# Mutating a nanobody against a phage CI repressor

The target is a bacteriophage CI repressor protein from Leptospira, possibly a single domain of it.

Target sequence: MQGNKIQISEFMRDRLITLINLLGLNQKEFCESVNISPSRLSEVMNGRTLNLSADAMIDIMRIHRVNANWLLTGEGDIFNPITPLTGKSKAEKIATLESLRQFRKKTLTRETLDIIERKPESVELIKLLLKVDTEKYPQLKTILKSFVQTG

Starting nanobody: EVQLVESGGGVVQPGGSLRLSCAASGFIYKILPSYWYRQAAGIERELIASILPSGIAQYADSVKGRFTISRDNSENTMYLQMNSLRAEDTGLYYCVKPVLLKGQRKPVPEVWGQGTLVTVSS

Structure prediction before any mutation:
Amino acid sequence: MQGNKIQISEFMRDRLITLINLLGLNQKEFCESVNISPSRLSEVMNGRTLNLSADAMIDIMRIHRVNANWLLTGEGDIFNPITPLTGKSKAEKIATLESLRQFRKKTLTRETLDIIERKPESVELIKLLLKVDTEKYPQLKTILKSFVQTG
Amino acid sequence: EVQLVESGGGVVQPGGSLRLSCAASGFIYKILPSYWYRQAAGIERELIASILPSGIAQYADSVKGRFTISRDNSENTMYLQMNSLRAEDTGLYYCVKPVLLKGQRKPVPEVWGQGTLVTVSS
């Protein structure tokens, strides 16, 4: 049995807690490091808002080199790899971008497995979907949307 | 005010090692990351290593496994240990640190050292 020890953080609050701990900072120090008011951080931590402002997120990403996809969605590594494309040939740039794409693909696979564990009954439906020609997927999507719960 | 001074550069044969130091004077905000950059002649500056306040380090692929960034928490000194040096590592090496200045706007101010020259030649 495959253990799913990596958790996909669904809320920015949880991702910020993880980030602050990895940085080795307390919340006051974190706010100081990225020039964010403590009240702005508190609003996210208490659930009053779901996300920090765009300006605050940009400062976090620049100061601590945080991966934008991770901060916004939970996908990928927390910190950007140091893979500057400056000084690289075109072929090297393409190889670097391909490596990053493969990393995201692997991370998405883990997220999908976590969803399936929460709804194991979906496995049989997924198997059926894999047998259907993809040209029919728009029709299936419309049908499935009619069953999606409101709220 | 903050000043950064690099030292430890020199001439070394391929495969050799050097250890660079970056001494900081003035107030240093330990809640901010620190960096090593390098610049070869005719090329833009390249970020090659960073170290977070927690001590977690990151490296460019071109130096990963050969270079190690570290710091002395008590002495405001950062280091770059460079092993298995290659000709393409030749260049001017800078330590860099962002600083907090109240009332400052974007972009984030940074302090750069003067650089220390590393020459790898047979």

The site includes the target's nonpolar L22, L23, L25, I63, F79 and I82, acidic E29 and E32, and basic R65. Numbering is sequential along each chain, not by antibody convention, and all mutations are in the binder. Every structure and outcome here is computed, and none has been confirmed by experiment.

## Round 1

In CDR2, L52 rests against target L23 and F79, while S54 and Q58 hydrogen-bond to the target backbone at L22 and N80, respectively. Would you expect L52N, S54R and Q58E to help the binder engage?

Prediction: No, they should hinder engagement, so the starting design remains the running best. The variant has no reliable pose from which to read a cause.

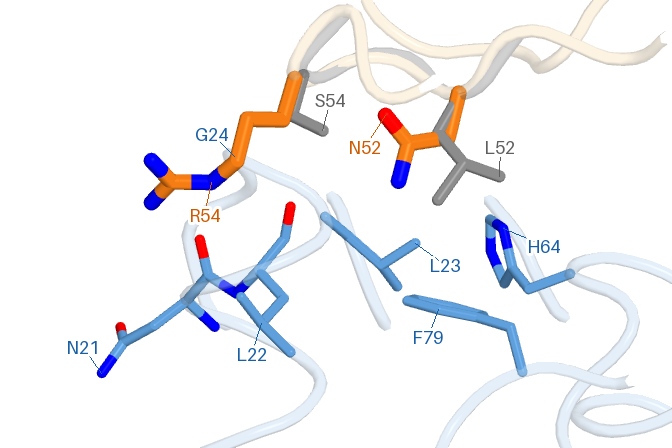
S54R and L52N overlaid on the earlier pose near target L22, L23 and F79, with old side chains gray, new ones orange and target residues blue. Dashes in these pictures mark polar contacts in a single prediction; only those that persist from model to model count as bonds in the text.

## Round 2

L52N and S54K replace the same residues beside target L22, L23 and F79. P98Y changes a CDR3 proline with no steady contact. Do they make the association less stable?

Prediction: No, the modelled association becomes more stable, and this becomes the running best. N52 hydrogen-bonds to the target's L22 backbone, K54 lies against target L22 and G24, and Y98 reaches target I63. The pose shifts, trading binder I31's contacts for a salt bridge from K30 to target E29. Added packing and charge pairing may explain the gain, though no single mutation can be credited.

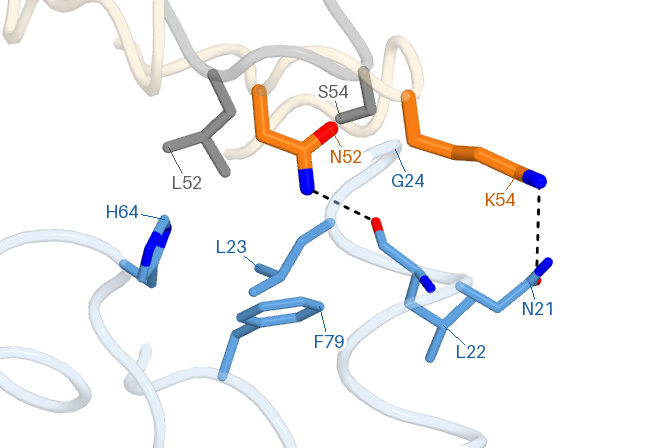
S54K and L52N beside target L22, L23 and G24.

## Round 3

Y59 grazes target I82, and Y98 leans on target I63. Does the Y59R, Y98L variant gain or lose affinity compared with the running best?

Prediction: It loses much of its predicted affinity and is discarded. No dependable pose emerges. Leucine may be a poor substitute for the aromatic ring, or the added positive charge may be unwelcome.

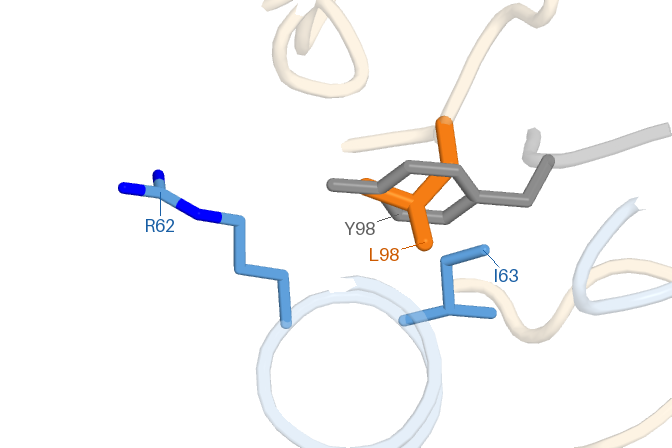
Y98L near target R62 and I63.

## Round 4

K30V removes the lysine paired with target E29, while Y59H and Y98W replace the tyrosines by target I82 and I63. Would you keep this variant or drop it?

Prediction: Drop it; binding is expected to suffer badly. Its placement is uncertain, but valine cannot form the salt bridge, and tryptophan may be too bulky.

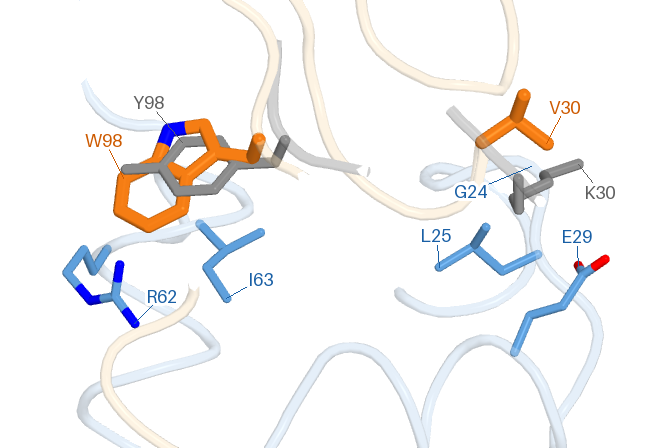
K30V and Y98W superimposed on the earlier pose, with target L25, E29 and I63.

## Round 5

K30 pairs with target E29, while Y35 and Q58 hydrogen-bond to the target backbone at I63 and N80. Should K30R, Y35L and Q58L help engagement?

Prediction: No, they should greatly hinder it, and the running best stands. No clear pose results. Arginine preserves the charge, so suspicion falls on the leucines, whose side chains cannot hydrogen-bond.

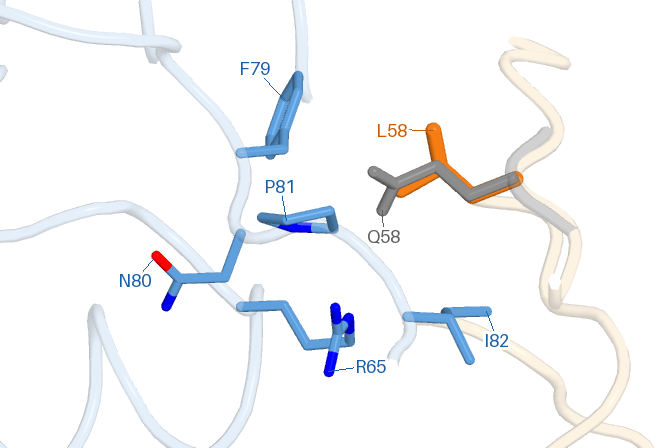
Q58L laid onto the earlier pose near target N80 and I82.

## Round 6

In CDR3, L100 contacts target E29 and E32, and V108 contacts target S33 and I63. Do L100I and V108I make the association less stable?

Prediction: Yes, the computed association is far less stable, and neither mutation is kept. The pose shifts: I100 retains only target E32, and I108 merely brushes target E32 and S33, although K54 gains a hydrogen bond to the target's N21 backbone. Both mutations preserve hydrophobicity, so shape probably matters here.

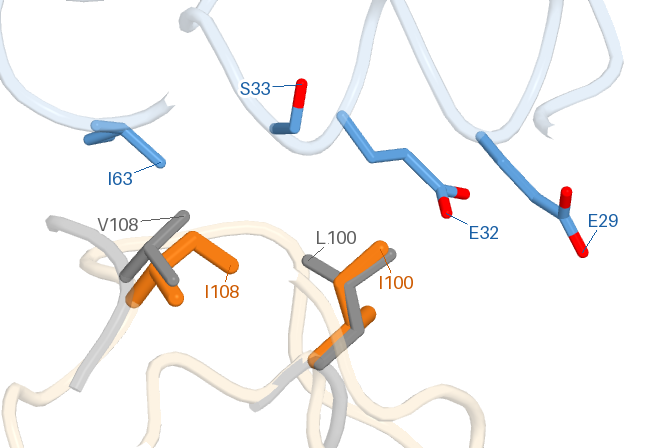
V108I and L100I with target E29, E32, S33 and I63.

## Round 7

The amides N52 and Q58 bond to the target backbone at L22 and N80. Explain whether the N52T, Q58E variant gains or loses affinity.

Prediction: Modelled affinity falls sharply, leaving the running best unchanged. The pose is unresolved, but threonine may lack the reach, and glutamate cannot donate a hydrogen bond to a backbone carbonyl.

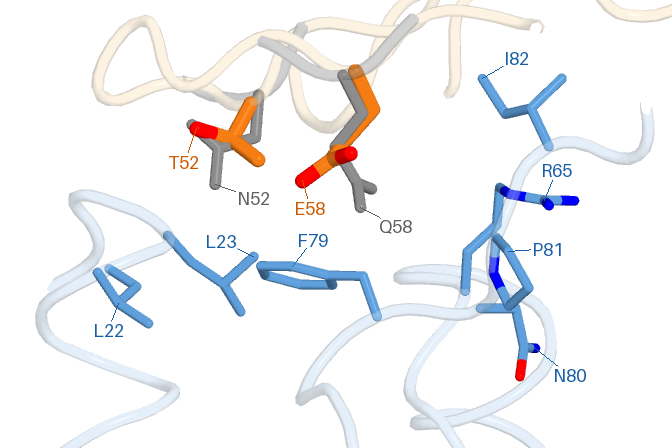
Q58E and N52T near target L22, N80 and I82.

## Round 8

P33 sits against target I63 and H64, I56 against target L22 and F79, and Q58 against target N80 and I82. Would you keep P33L, I56Y and Q58Y?

Prediction: Drop them; predicted binding is much worse. Three larger side chains may crowd the interface, though no trustworthy pose confirms this.

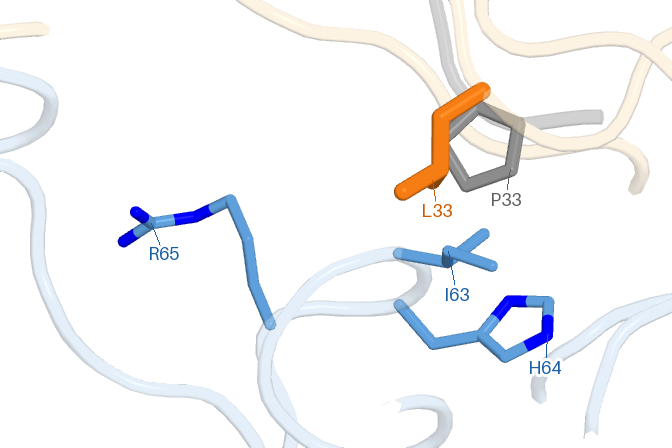
P33L placed on the earlier pose beside target I63, H64 and R65.

## Round 9

Y29 lightly touches target K28, E29 and E32, and N52 bonds to the target's L22 backbone. Would you expect Y29S and N52T to aid engagement?

Prediction: No, they should hinder it severely, and both are rejected. The new contacts cannot be established. A second loss involving N52T suggests that the amide matters, but neither round isolates it.

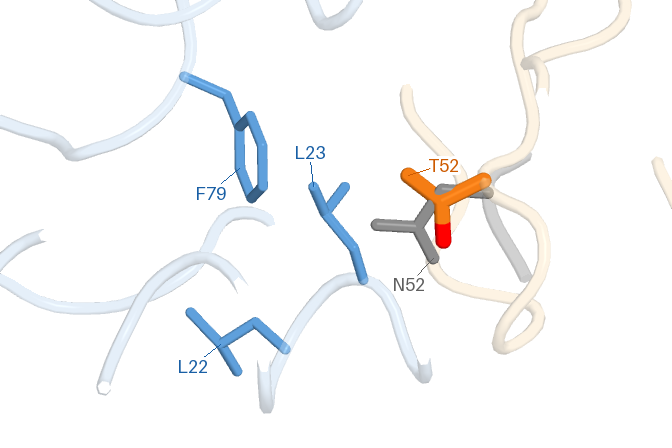
N52T beside target L22, L23 and F79.

## Round 10

K30 pairs with target E29, K54 lies along target L22 and G24, and Y98 meets target I63. Do K30P, K54N and Y98F destabilize the association?

Prediction: Yes, it is expected to be much less stable, so the running best stays. No pose is well supported. Proline forfeits the salt bridge and may also distort CDR1.

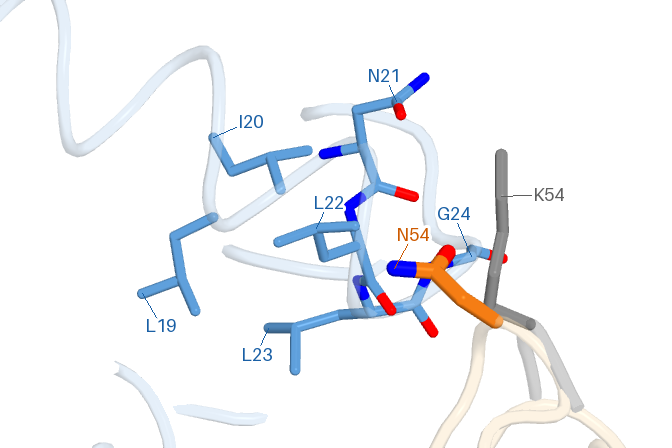
K54N overlaid on the earlier pose near target N21, L22 and G24.

## Round 11

P33 touches target I63 and H64, while P53 and K54 together cover target L22 through L25. Does the P33I, P53V, K54M variant gain or lose affinity?

Prediction: It loses heavily in computed affinity and is set aside. Without a settled pose the cause is unclear, though replacing P53 could loosen the CDR2 turn.

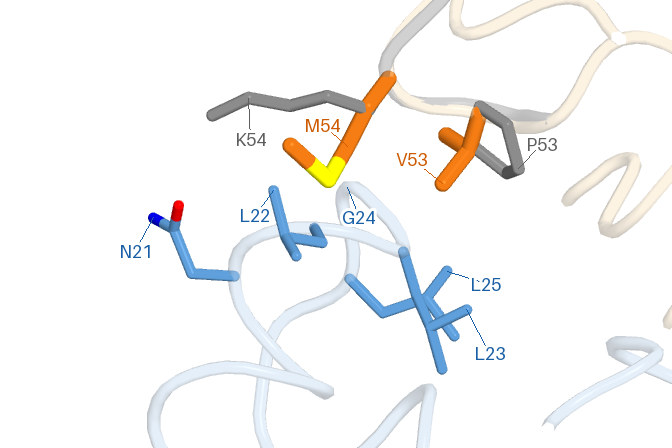
K54M and P53V superimposed on the earlier pose along target L22 to L25.

## Round 12

N52V and K54M replace residues contacting target L22, and Y98Q replaces the ring on target I63. Is this variant one to keep or drop?

Prediction: Drop it; binding is predicted to weaken greatly. Its docking is uncertain, but losing both a hydrogen-bonding amide and aromatic packing is a plausible cause.

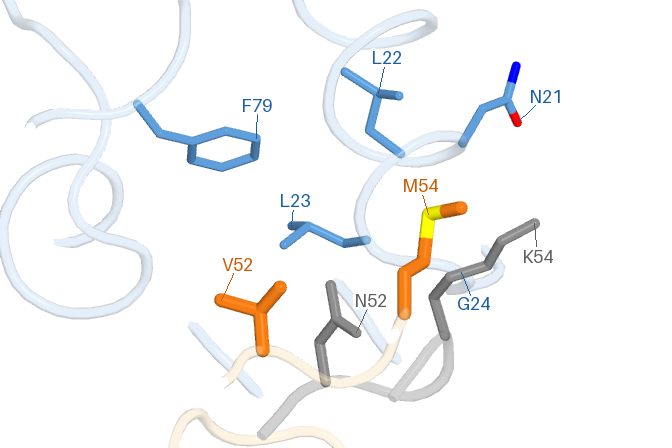
K54M and N52V near target L22, G24 and F79.

## Round 13

K54 contacts target L22 and G24, Q58 contacts target N80 and I82, and Q104 has no steady partner. Would K54L, Q58E and Q104S help the binder engage?

Prediction: No, they should hinder it markedly, and none is retained. In a shifted pose, L54 keeps the lysine's neighbors and S104 skims target E32. E58 still touches target I82 but loses the bond to the target's N80 backbone. That may be the cost, consistent with the other Q58E losses.

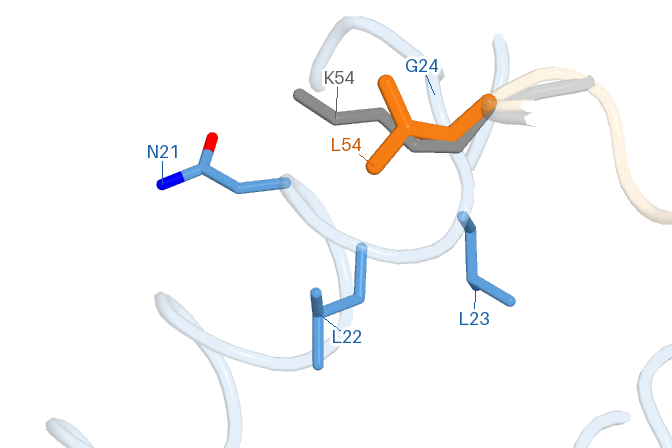
K54L beside target L22 and G24.

## Round 14

P33 rests on target I63 and H64, while S50 only just reaches target I82. Do P33I and S50D make the association less stable?

Prediction: No, the modelled association is more stable, and this becomes the running best. I33 packs against target R65, and D50 forms a salt bridge with it. Binder L100 gains target S33, while Y35 and V108 lose their respective hydrogen bond and packing with target I63. Giving the arginine both a nonpolar neighbor and a countercharge probably outweighs those losses, though the two contributions cannot be separated.

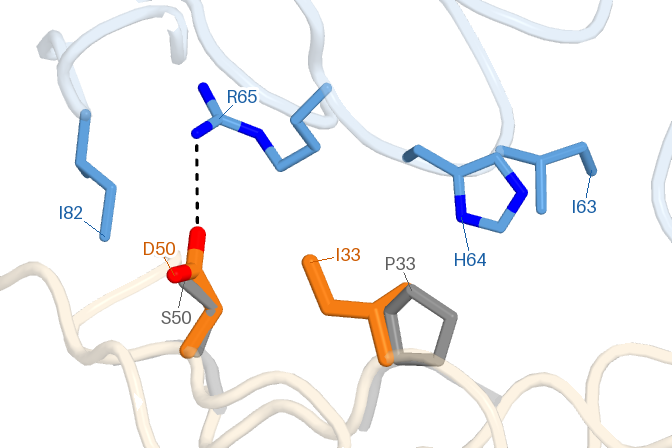
P33I and S50D with target I63, H64, R65 and I82.

## Round 15

Y35 lies against target R65, I56 against target L22 and F79, and L100 against target E29, E32 and S33. Explain whether Y35D, I56L and L100N raise or lower affinity.

Prediction: Expected affinity drops steeply, and the running best holds. No reliable pose is found. Small polar residues at binder positions 35 and 100 may sacrifice more packing than another acid near target R65 can repay.

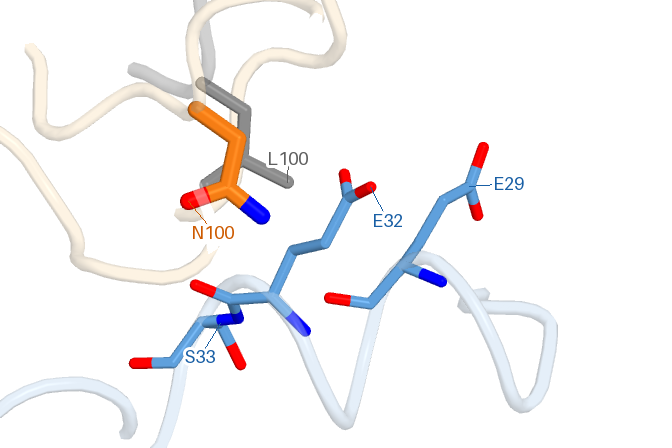
L100N laid onto the earlier pose near target E29, E32 and S33.

## What the target wants

The best design comes from round 14 and carries P33I, S50D, L52N, S54K and P98Y. Its predicted binding is far better than the starting design's, with moderate confidence in the interface.

Final sequence: EVQLVESGGGVVQPGGSLRLSCAASGFIYKILISYWYRQAAGIERELIADINPKGIAQYADSVKGRFTISRDNSENTMYLQMNSLRAEDTGLYYCVKYVLLKGQRKPVPEVWGQGTLVTVSS

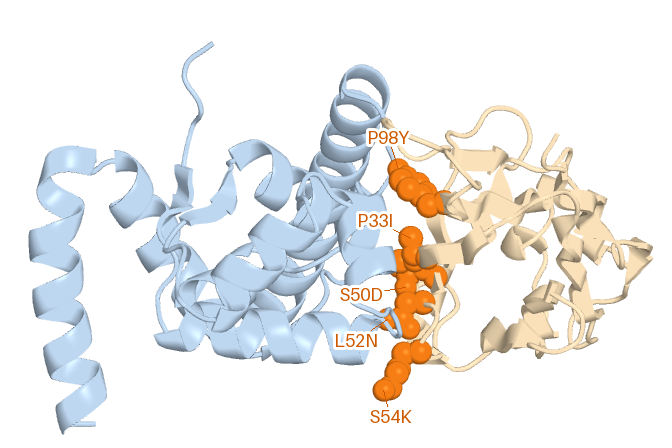
The final complex, with the target pale blue, the binder pale orange and side chains that differ from the start as orange spheres.

The predictions favor complementary charges: binder K30 against target E29, and binder D50 against target R65, with binder I33 and Y35 packing on that arginine. They favor amides at binder positions 52 and 58 to bond with the target backbone at L22 and N80, and lysine at 54 alongside target N21, L22 and G24.

The favored packing puts binder P53 on target L23 and G24, I56 on target L22 and F79, Y98 on target I63, and L100 and V108 around target S33. Binder framework residues E44, R45 and L47 extend the interface across target residues from I82 to T96.

The predictions argue against removing those amides or the K30 charge, replacing Y35 or Y98, or reshaping L100 and V108, even conservatively. Because every round combines mutations, these preferences are inferences about sets of changes.